# Nanobody mutations at a strand and helix surface of a STAS/SEC14 domain

This site on a STAS/SEC14 domain-containing protein from Litorivivens sp. mixes greasy and charged side chains on adjoining strands and a helix. A binder has to cover the nonpolar surface without stranding the polar groups beside it. The structures here are models, and every effect on binding is a prediction drawn from them, not a measurement.

Target sequence: MFRVQPVGQDRIDIEMSGRLESNDMRAAIANLEMKCEHIRDGKMLYFVHDFEMPSAGAVGVELKQLPQLIRTLKHFDKAAVIADEKWIRNLSEVEGALFPGLEVKAFDMKDAHAAEAWLHH

Starting nanobody: QVQLVESGGGSVQAGGSLRLSCAASGSTLKSYTVGWFRQAPGKEREGVAALNGKYDIAYYADSVKGRFTVSLDNAKNTVYLQMNSLKPEDTALYYCAAGSAFGDEFTRPEEYDYWGQGTQVTVSA

This is the structural model for those sequences.
């Protein structure tokens, strides 16, 4: 499951759980691009729970969509990643370094209030 | 099936405070978004606040931001709406609802599957 919803004028909240198939990944990237079109210096709050390893097809779609994702993420200056698994938090900060002008910080699921506070600092 | 019961409504003068409760049975509210809606006579039902119980993230309509606070007591399976600095325009029948709303969906009644009966809040000038 992958949900993308605006919160106010300059924030996007994202929820991801379970396993994403290749078509779901393609749709998720398109949805994010559409909903952030008018956002500048946006904030992203990204929840990851009950993660299941994606299919090889979904991983391949993500890699092929990387240029589009980079352009889309230029609408944001901060992203907080909230995850229940440490390896996801670590990977998110490493991947965040690929996006100039975007500050990425990962938080444990219990620290959602701190993530939201950091996001709007 | 989730059953929701609101309480804590009443009459108060402008500037006063009230705390509404939404007690649930049948399932844990930790798994739901609990929304607070209100409806004044002759007006449409509007969403005012919500708490995503899974992530412990709250959302507020602009008209109540800074004045209203939503919280969850997981042990009592109860969501509270603390209403401070009440105004006459806050006068309405207040409902709690449980569903899967996320982000700005918190104001959309169709995103909620279970509803309480409502509790009246009256704010006099």
């Amino acid at each position: 499951m992958f949900r993308v919803q605006p919160v106010g004028q300059d924030r996007i909240d994202i929820e991801m759980s379970g396993r994403l198939e290749s078509n779901d990944m393609r749709a998720a990237i398109a949805n994010l691009e559409m909903k952030c079109e008018h956002i500048r210096d946006g904030k992203m709050l990204y929840f990851v729970h009950d993660f299941e390893m994606p299919s090889a097809g979904a991983v391949g779609v993500e890699l092929k969509q990387l240029p589009q994702l980079i352009r889309t993420l230029k609408h944001f200056d901060k992203a907080a990643v909230i995850a229940d698994e440490k390896w996801i938090r670590n990977l998110s900060e490493v991947e965040g370094a690929l996006f100039p002008g975007l500050e990425v910080k990962a938080f444990d699921m219990k620290d959602a209030h701190a993530a939201e506070a950091w996001l709007h600092h | 099936q989730v059953q929701l019961v609101e309480s804590g409504g009443g009459s108060v003068q402008a500037g006063g405070s009230l705390r509404l409760s939404c007690a649930a049975s049948g399932s844990t509210l930790k798994s739901y978004t609990v929304g607070w809606f209100r409806q004044a006579p002759g007006k449409e039902r509007e969403g005012v606040a919500a708490l995503n119980g899974k992530y412990d993230i709250a959302y507020y309509a602009d008209s109540v931001k800074g004045r209203f606070t939503v919280s969850l007591d997981n042990a009592k399976n109860t969501v509270y709406l603390q209403m401070n600095s009440l105004k006459p325009e806050d006068t309405a029948l207040y409902y709690c609802a449980a569903g899967s709303a996320f982000g700005d969906e918190f104001t959309r009644p169709e995103e909620y599957d279970y509803w309480g009966q409502g509790t009246q809040v009256t704010v006099s000038a």

Residues are numbered sequentially along each chain, not by an antibody scheme. Mutations are always in the nanobody, and each mutant is built on and compared with the best design so far.

## CDR2 against the strands and helix

With phenylalanine in place of Ile57, the mutant is expected to be a much weaker binder. Isoleucine packs between target strand residues Leu45 and Phe47 and helix residues Ala112 and Glu116. A ring is chemically reasonable for this largely nonpolar patch, but this mutant has no reliable pose to show what goes wrong.

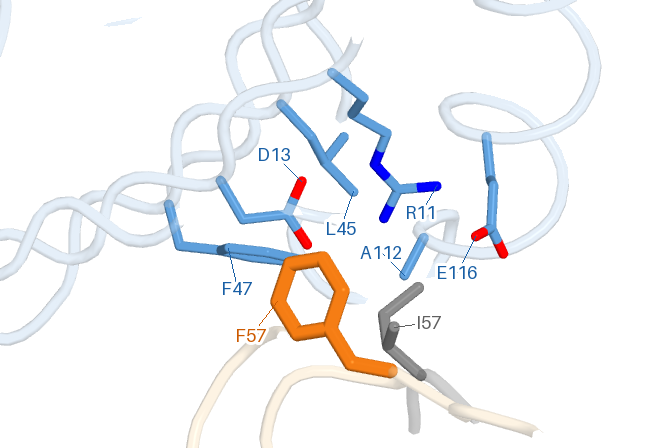
Phenylalanine in place of Ile57, overlaid on the earlier pose near target Leu45, Phe47, Ala112 and Glu116, with the old side chain gray, the new one orange and target residues blue. The close-ups each come from a single predicted structure, whose polar contacts are dashed; the discussion ignores those that don't recur across predictions.

Histidine in place of Lys54 makes the modelled interaction weaker. Lysine lies against target His49. Histidine is shorter and mostly uncharged, but its placement is uncertain, so the contacts do not explain the decline.

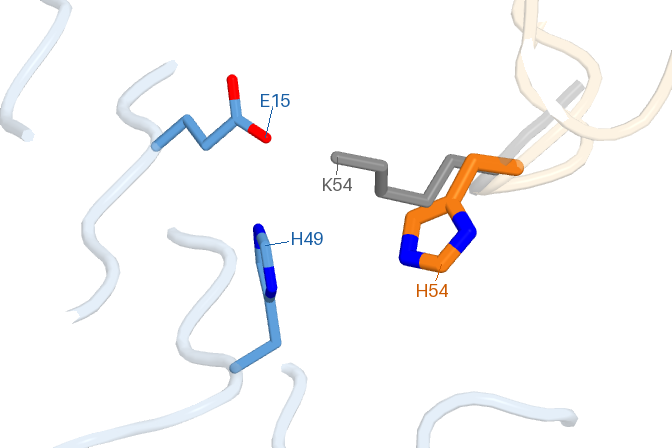
Histidine in place of Lys54, with target Glu15 and His49.

## CDR3 and Tyr55 on the strand face

Threonine in place of Phe102, together with lysine in place of Asp104, is predicted to destabilize the complex greatly. Phe102 spreads across target Arg3, Gln5, Asp13, Ile14, Glu15 and Phe47, while Asp104 rests on target Pro6 and forms a backbone-to-backbone hydrogen bond with it. No dependable pose emerges, and either the lost ring or the reversed charge could be responsible.

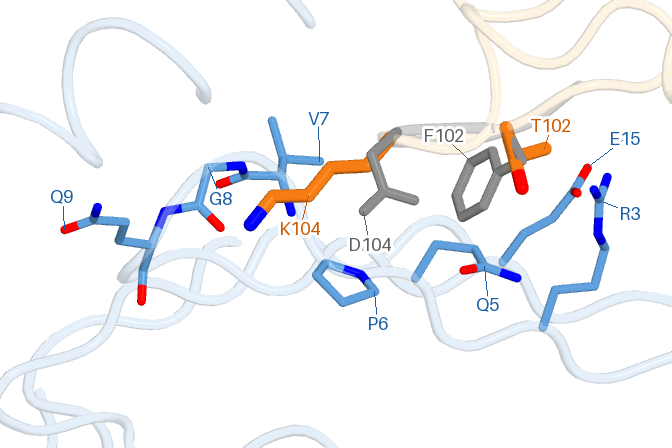
Threonine and lysine in place of Phe102 and Asp104, overlaid on the earlier pose near target Arg3, Gln5, Pro6 and Glu15.

A mutant with isoleucine in place of Tyr55 and tyrosine in place of Phe102 ranks far lower. Tyr55 hydrogen-bonds to target Glu15 and His49 and packs against both, as well as Phe47 and Met109. Isoleucine cannot make those side-chain bonds, and the hydroxyl added at 102 needs room and a partner. The model leaves the binding mode unresolved, and the two effects cannot be separated.

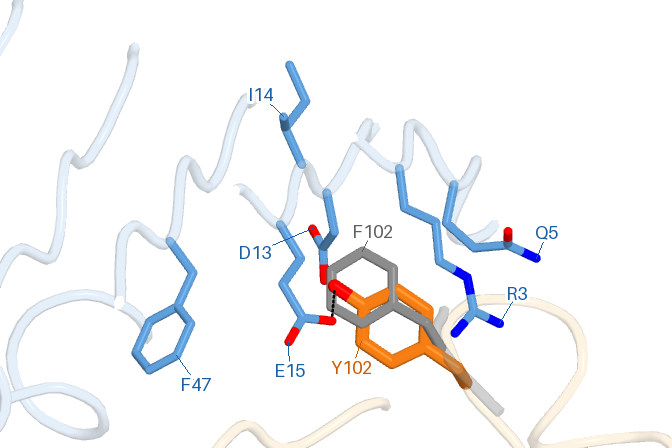
Tyrosine in place of Phe102, with target Arg3, Gln5, Asp13, Glu15 and Phe47.

When histidine alone stands in place of Phe102, the modelled interaction gets much weaker. The mutant cannot be positioned with confidence. Although the neighboring target residues are mostly polar, their side chains have carbon stems, which phenylalanine probably covers better than a smaller, polar ring.

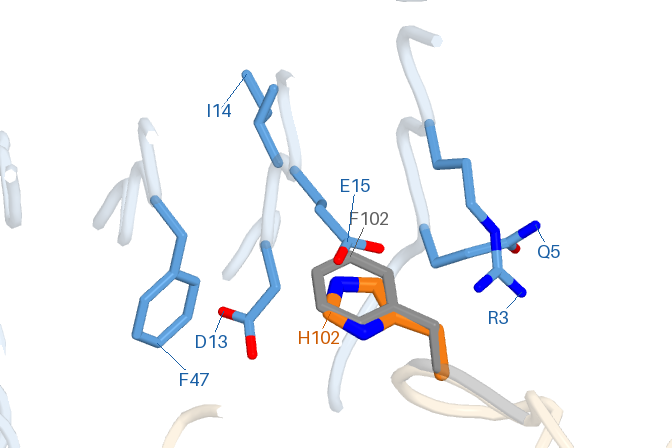
Histidine in place of Phe102, overlaid on the earlier pose among target Arg3, Gln5, Asp13, Glu15 and Phe47.

Methionine in place of Asp104 also gives a mutant expected to be a far weaker binder. Aspartate's hydrogen bond to target Pro6 uses the backbone, which methionine shares, yet no settled pose results. The short, acidic side chain may help shape the loop for that bond.

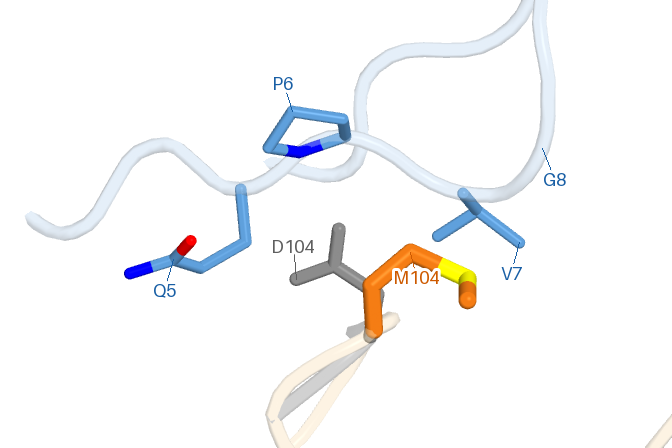
Methionine in place of Asp104, overlaid on the earlier pose beside target Gln5, Pro6, Val7 and Gly8.

## Positions flanking the main contacts

Glycine in place of Ala58 is predicted to stabilize the complex, and the mutation is carried forward. Alanine has no steady target contact, glycine only grazes target Glu116, and the nanobody's Lys54 stops packing on target His49. These contacts hardly explain the gain, though a freer backbone may let CDR2 settle differently.

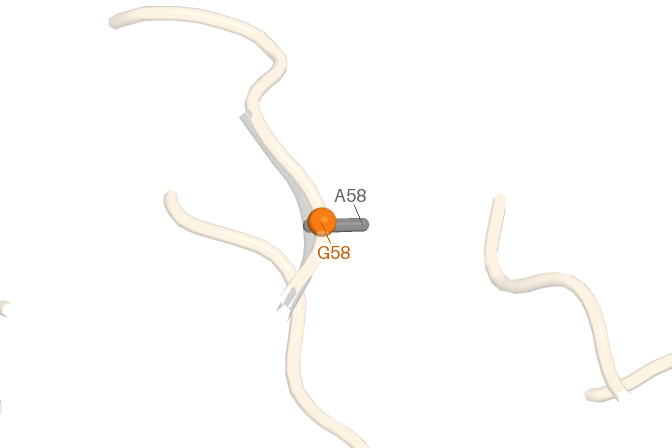
Glycine in place of Ala58, with no target residue near enough to be drawn.

With leucine in place of Gly103, the design ranks far lower. Glycine skims target Gln5, Pro6 and Val7 from between the nanobody's Phe102 and Asp104. The mutant's pose is uncertain, but a side chain here may crowd the target or disfavor a turn that glycine allows.

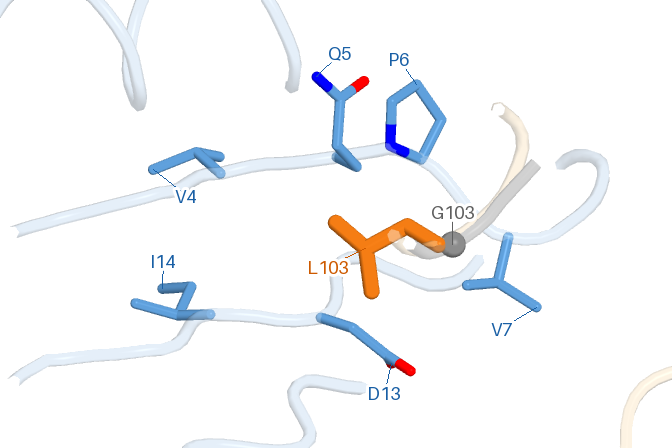
Leucine in place of Gly103, overlaid on the earlier pose near target Gln5, Pro6, Val7 and Asp13.

Leucine in place of Asn52, paired with serine in place of Thr107, makes the modelled interaction stronger, and both are retained. Asparagine has no lasting contact, whereas leucine packs on target Phe47, a natural partner for a hydrocarbon side chain. Neither residue at 107 steadily touches the target. The nanobody's Lys54 returns to target His49 but loses a salt bridge to target Glu15, and its Glu105 loses one to target Arg3. The new nonpolar packing is a plausible source of the gain, though neither mutation is tested alone.

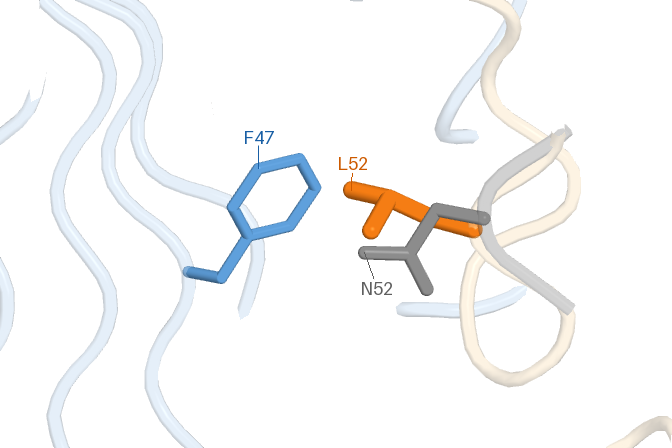
Leucine in place of Asn52, with target Phe47.

Arginine in place of Gly58 is predicted to destabilize the complex considerably. It only brushes target His113 and Glu116, forming no salt bridge with the glutamate. The nanobody's Glu105 regains its bridge to target Arg3, but its Leu52 comes off target Phe47. This suggests that bulk at 58 disturbs CDR2 packing, at a cost the restored charge pair does not repay.

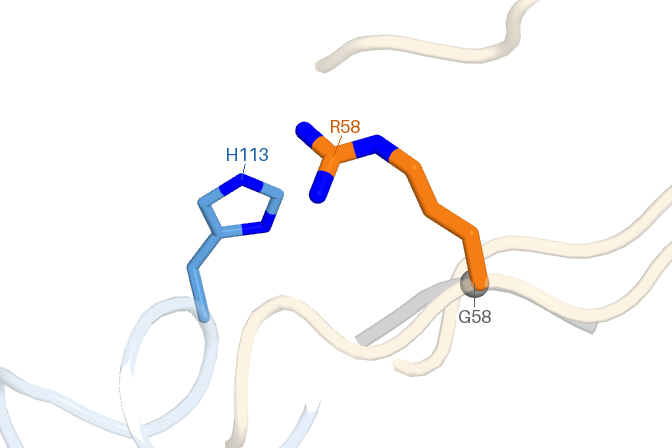
Arginine in place of Gly58, with target His113.

## Across both loops

Tyrosine in place of Phe102, this time unaccompanied, is expected to give a much weaker binder. Only a hydroxyl is added to the ring that spans the target strands, yet the model finds no trustworthy arrangement. That position may lack room for the group or a way to satisfy it.

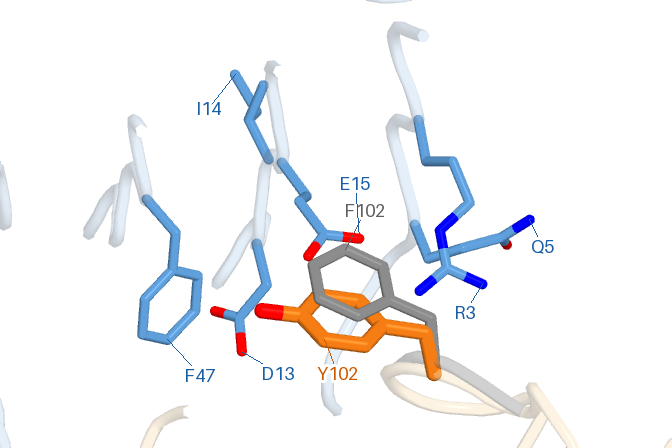
Tyrosine in place of Phe102, overlaid on the earlier pose among target Arg3, Gln5, Asp13, Glu15 and Phe47.

Combining valine in place of Ile57 with aspartate in place of Gly103 makes the modelled interaction far weaker. Valine offers less surface to target Phe47, Ala112 and Glu116, which isoleucine now covers, while aspartate adds bulk and charge close to target Gln5, Pro6 and Val7. Either could matter, and the pose is too doubtful to tell.

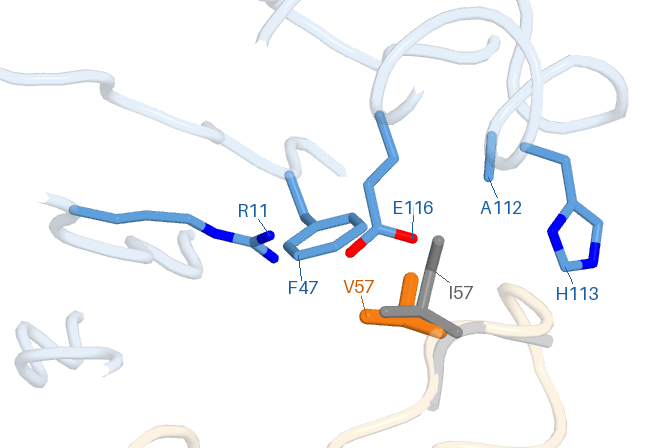
Valine in place of Ile57, overlaid on the earlier pose near target Phe47, Ala112 and Glu116.

With alanine back in place of Gly58 and lysine in place of Ser100, the mutant ranks much lower. The first mutation undoes an earlier gain. The second brings a positive charge toward target Arg3, to which Ser100 makes a backbone hydrogen bond. Repulsion is possible, but there is no firm pose to support it.

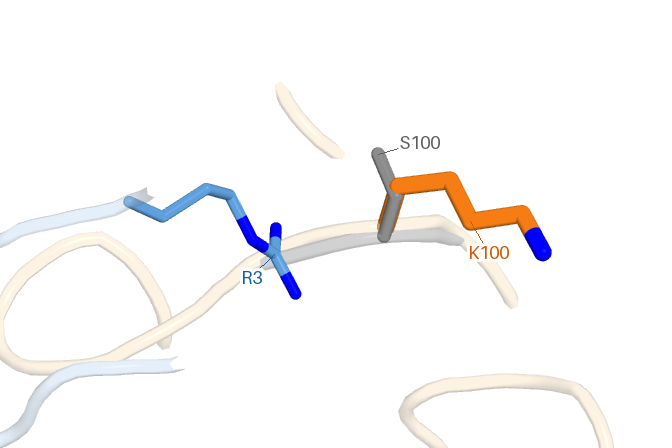
Lysine in place of Ser100, overlaid on the earlier pose beside target Arg3.

Asparagine in place of Asp56, along with glutamate in place of Ala101, is predicted to destabilize the complex greatly. Asp56 hydrogen-bonds to target His113 through both backbone and side chain, and Ala101 lightly touches target Arg3. Asparagine can still hydrogen-bond and glutamate might pair with arginine, so the old contacts do not explain the result, and new ones cannot be reliably assigned.

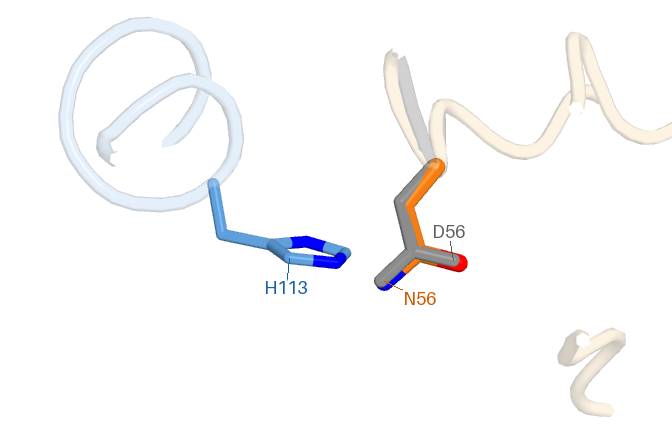
Asparagine in place of Asp56, overlaid on the earlier pose beside target His113.

For glutamate in place of Phe102, the modelled interaction is much weaker, with no well-defined pose. The mutation removes the ring's broad packing and puts an acid near target Asp13 and Glu15, which probably outweighs any attraction to target Arg3.

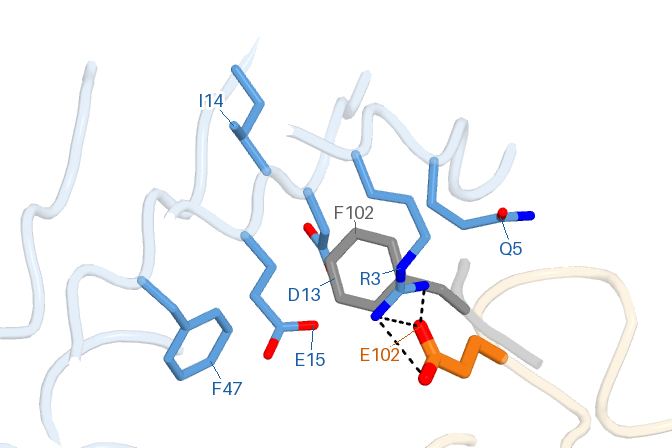
Glutamate in place of Phe102, with target Arg3, Gln5, Asp13, Glu15 and Phe47.

Histidine in place of Lys54, joined by phenylalanine in place of Ile57, yields a mutant expected to be a stronger binder, and both are kept. Histidine still packs on target His49 but gives up lysine's hydrogen bond to it and a salt bridge to target Asp50. Phenylalanine keeps isoleucine's contacts with target Phe47, Ala112 and Glu116 and also reaches Leu45. Elsewhere, the nanobody's Asp56 loses its bonds to target His113, and its Tyr59 leaves target Val7.

Wider nonpolar coverage may compensate for these losses. Each mutation ranked lower alone in the starting design, so the gain seems to depend on their pairing, on the mutations retained since, or on both.

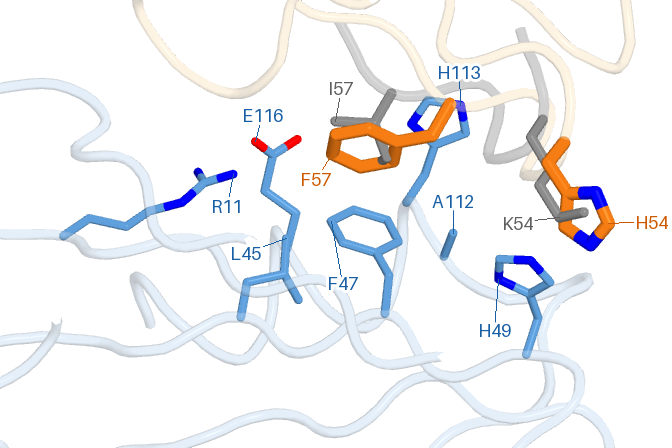
Histidine and phenylalanine in place of Lys54 and Ile57, with target Leu45, Phe47, His49, Ala112 and Glu116.

## The assembled interface

That mutant is the best design overall, carrying Leu52, His54, Phe57, Gly58 and Ser107. It ranks far higher than the starting nanobody, and its interface is predicted with confidence.

Final sequence: QVQLVESGGGSVQAGGSLRLSCAASGSTLKSYTVGWFRQAPGKEREGVAALLGHYDFGYYADSVKGRFTVSLDNAKNTVYLQMNSLKPEDTALYYCAAGSAFGDEFSRPEEYDYWGQGTQVTVSA

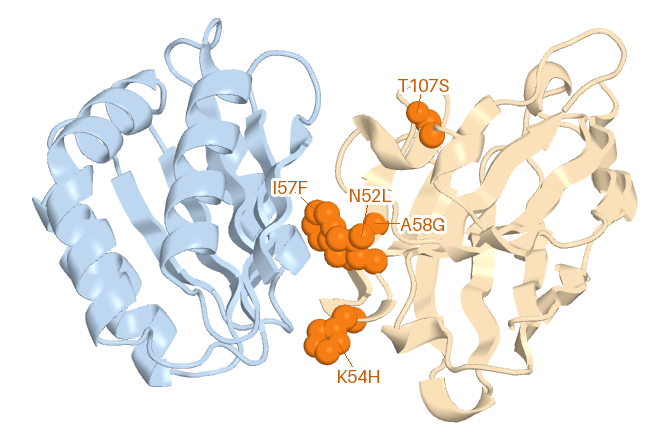
The whole final complex, with the target pale blue, the nanobody pale orange and side chains that differ from the start as orange spheres.

The predictions favor a binder that surrounds target Phe47 with nonpolar and aromatic side chains: Leu52, Tyr55, Phe102 and, in this CDR2 context, Phe57. Polar contacts frame that core. The nanobody's Tyr55 hydrogen-bonds to target Glu15 and His49, its Tyr59 to Asp13 and its Glu105 to Gln5, while the backbones of its Ser100 and Asp104 engage target Arg3 and Pro6. Its His54 lies against target His49.

The models prefer phenylalanine at 102, aspartate at 104 and glycine at 58 and 103. They argue against polar replacements at 102, even tyrosine, against methionine at 104, and against bulk at either glycine. Salt bridges appear negotiable, since higher-ranking designs give them up while gaining nonpolar packing.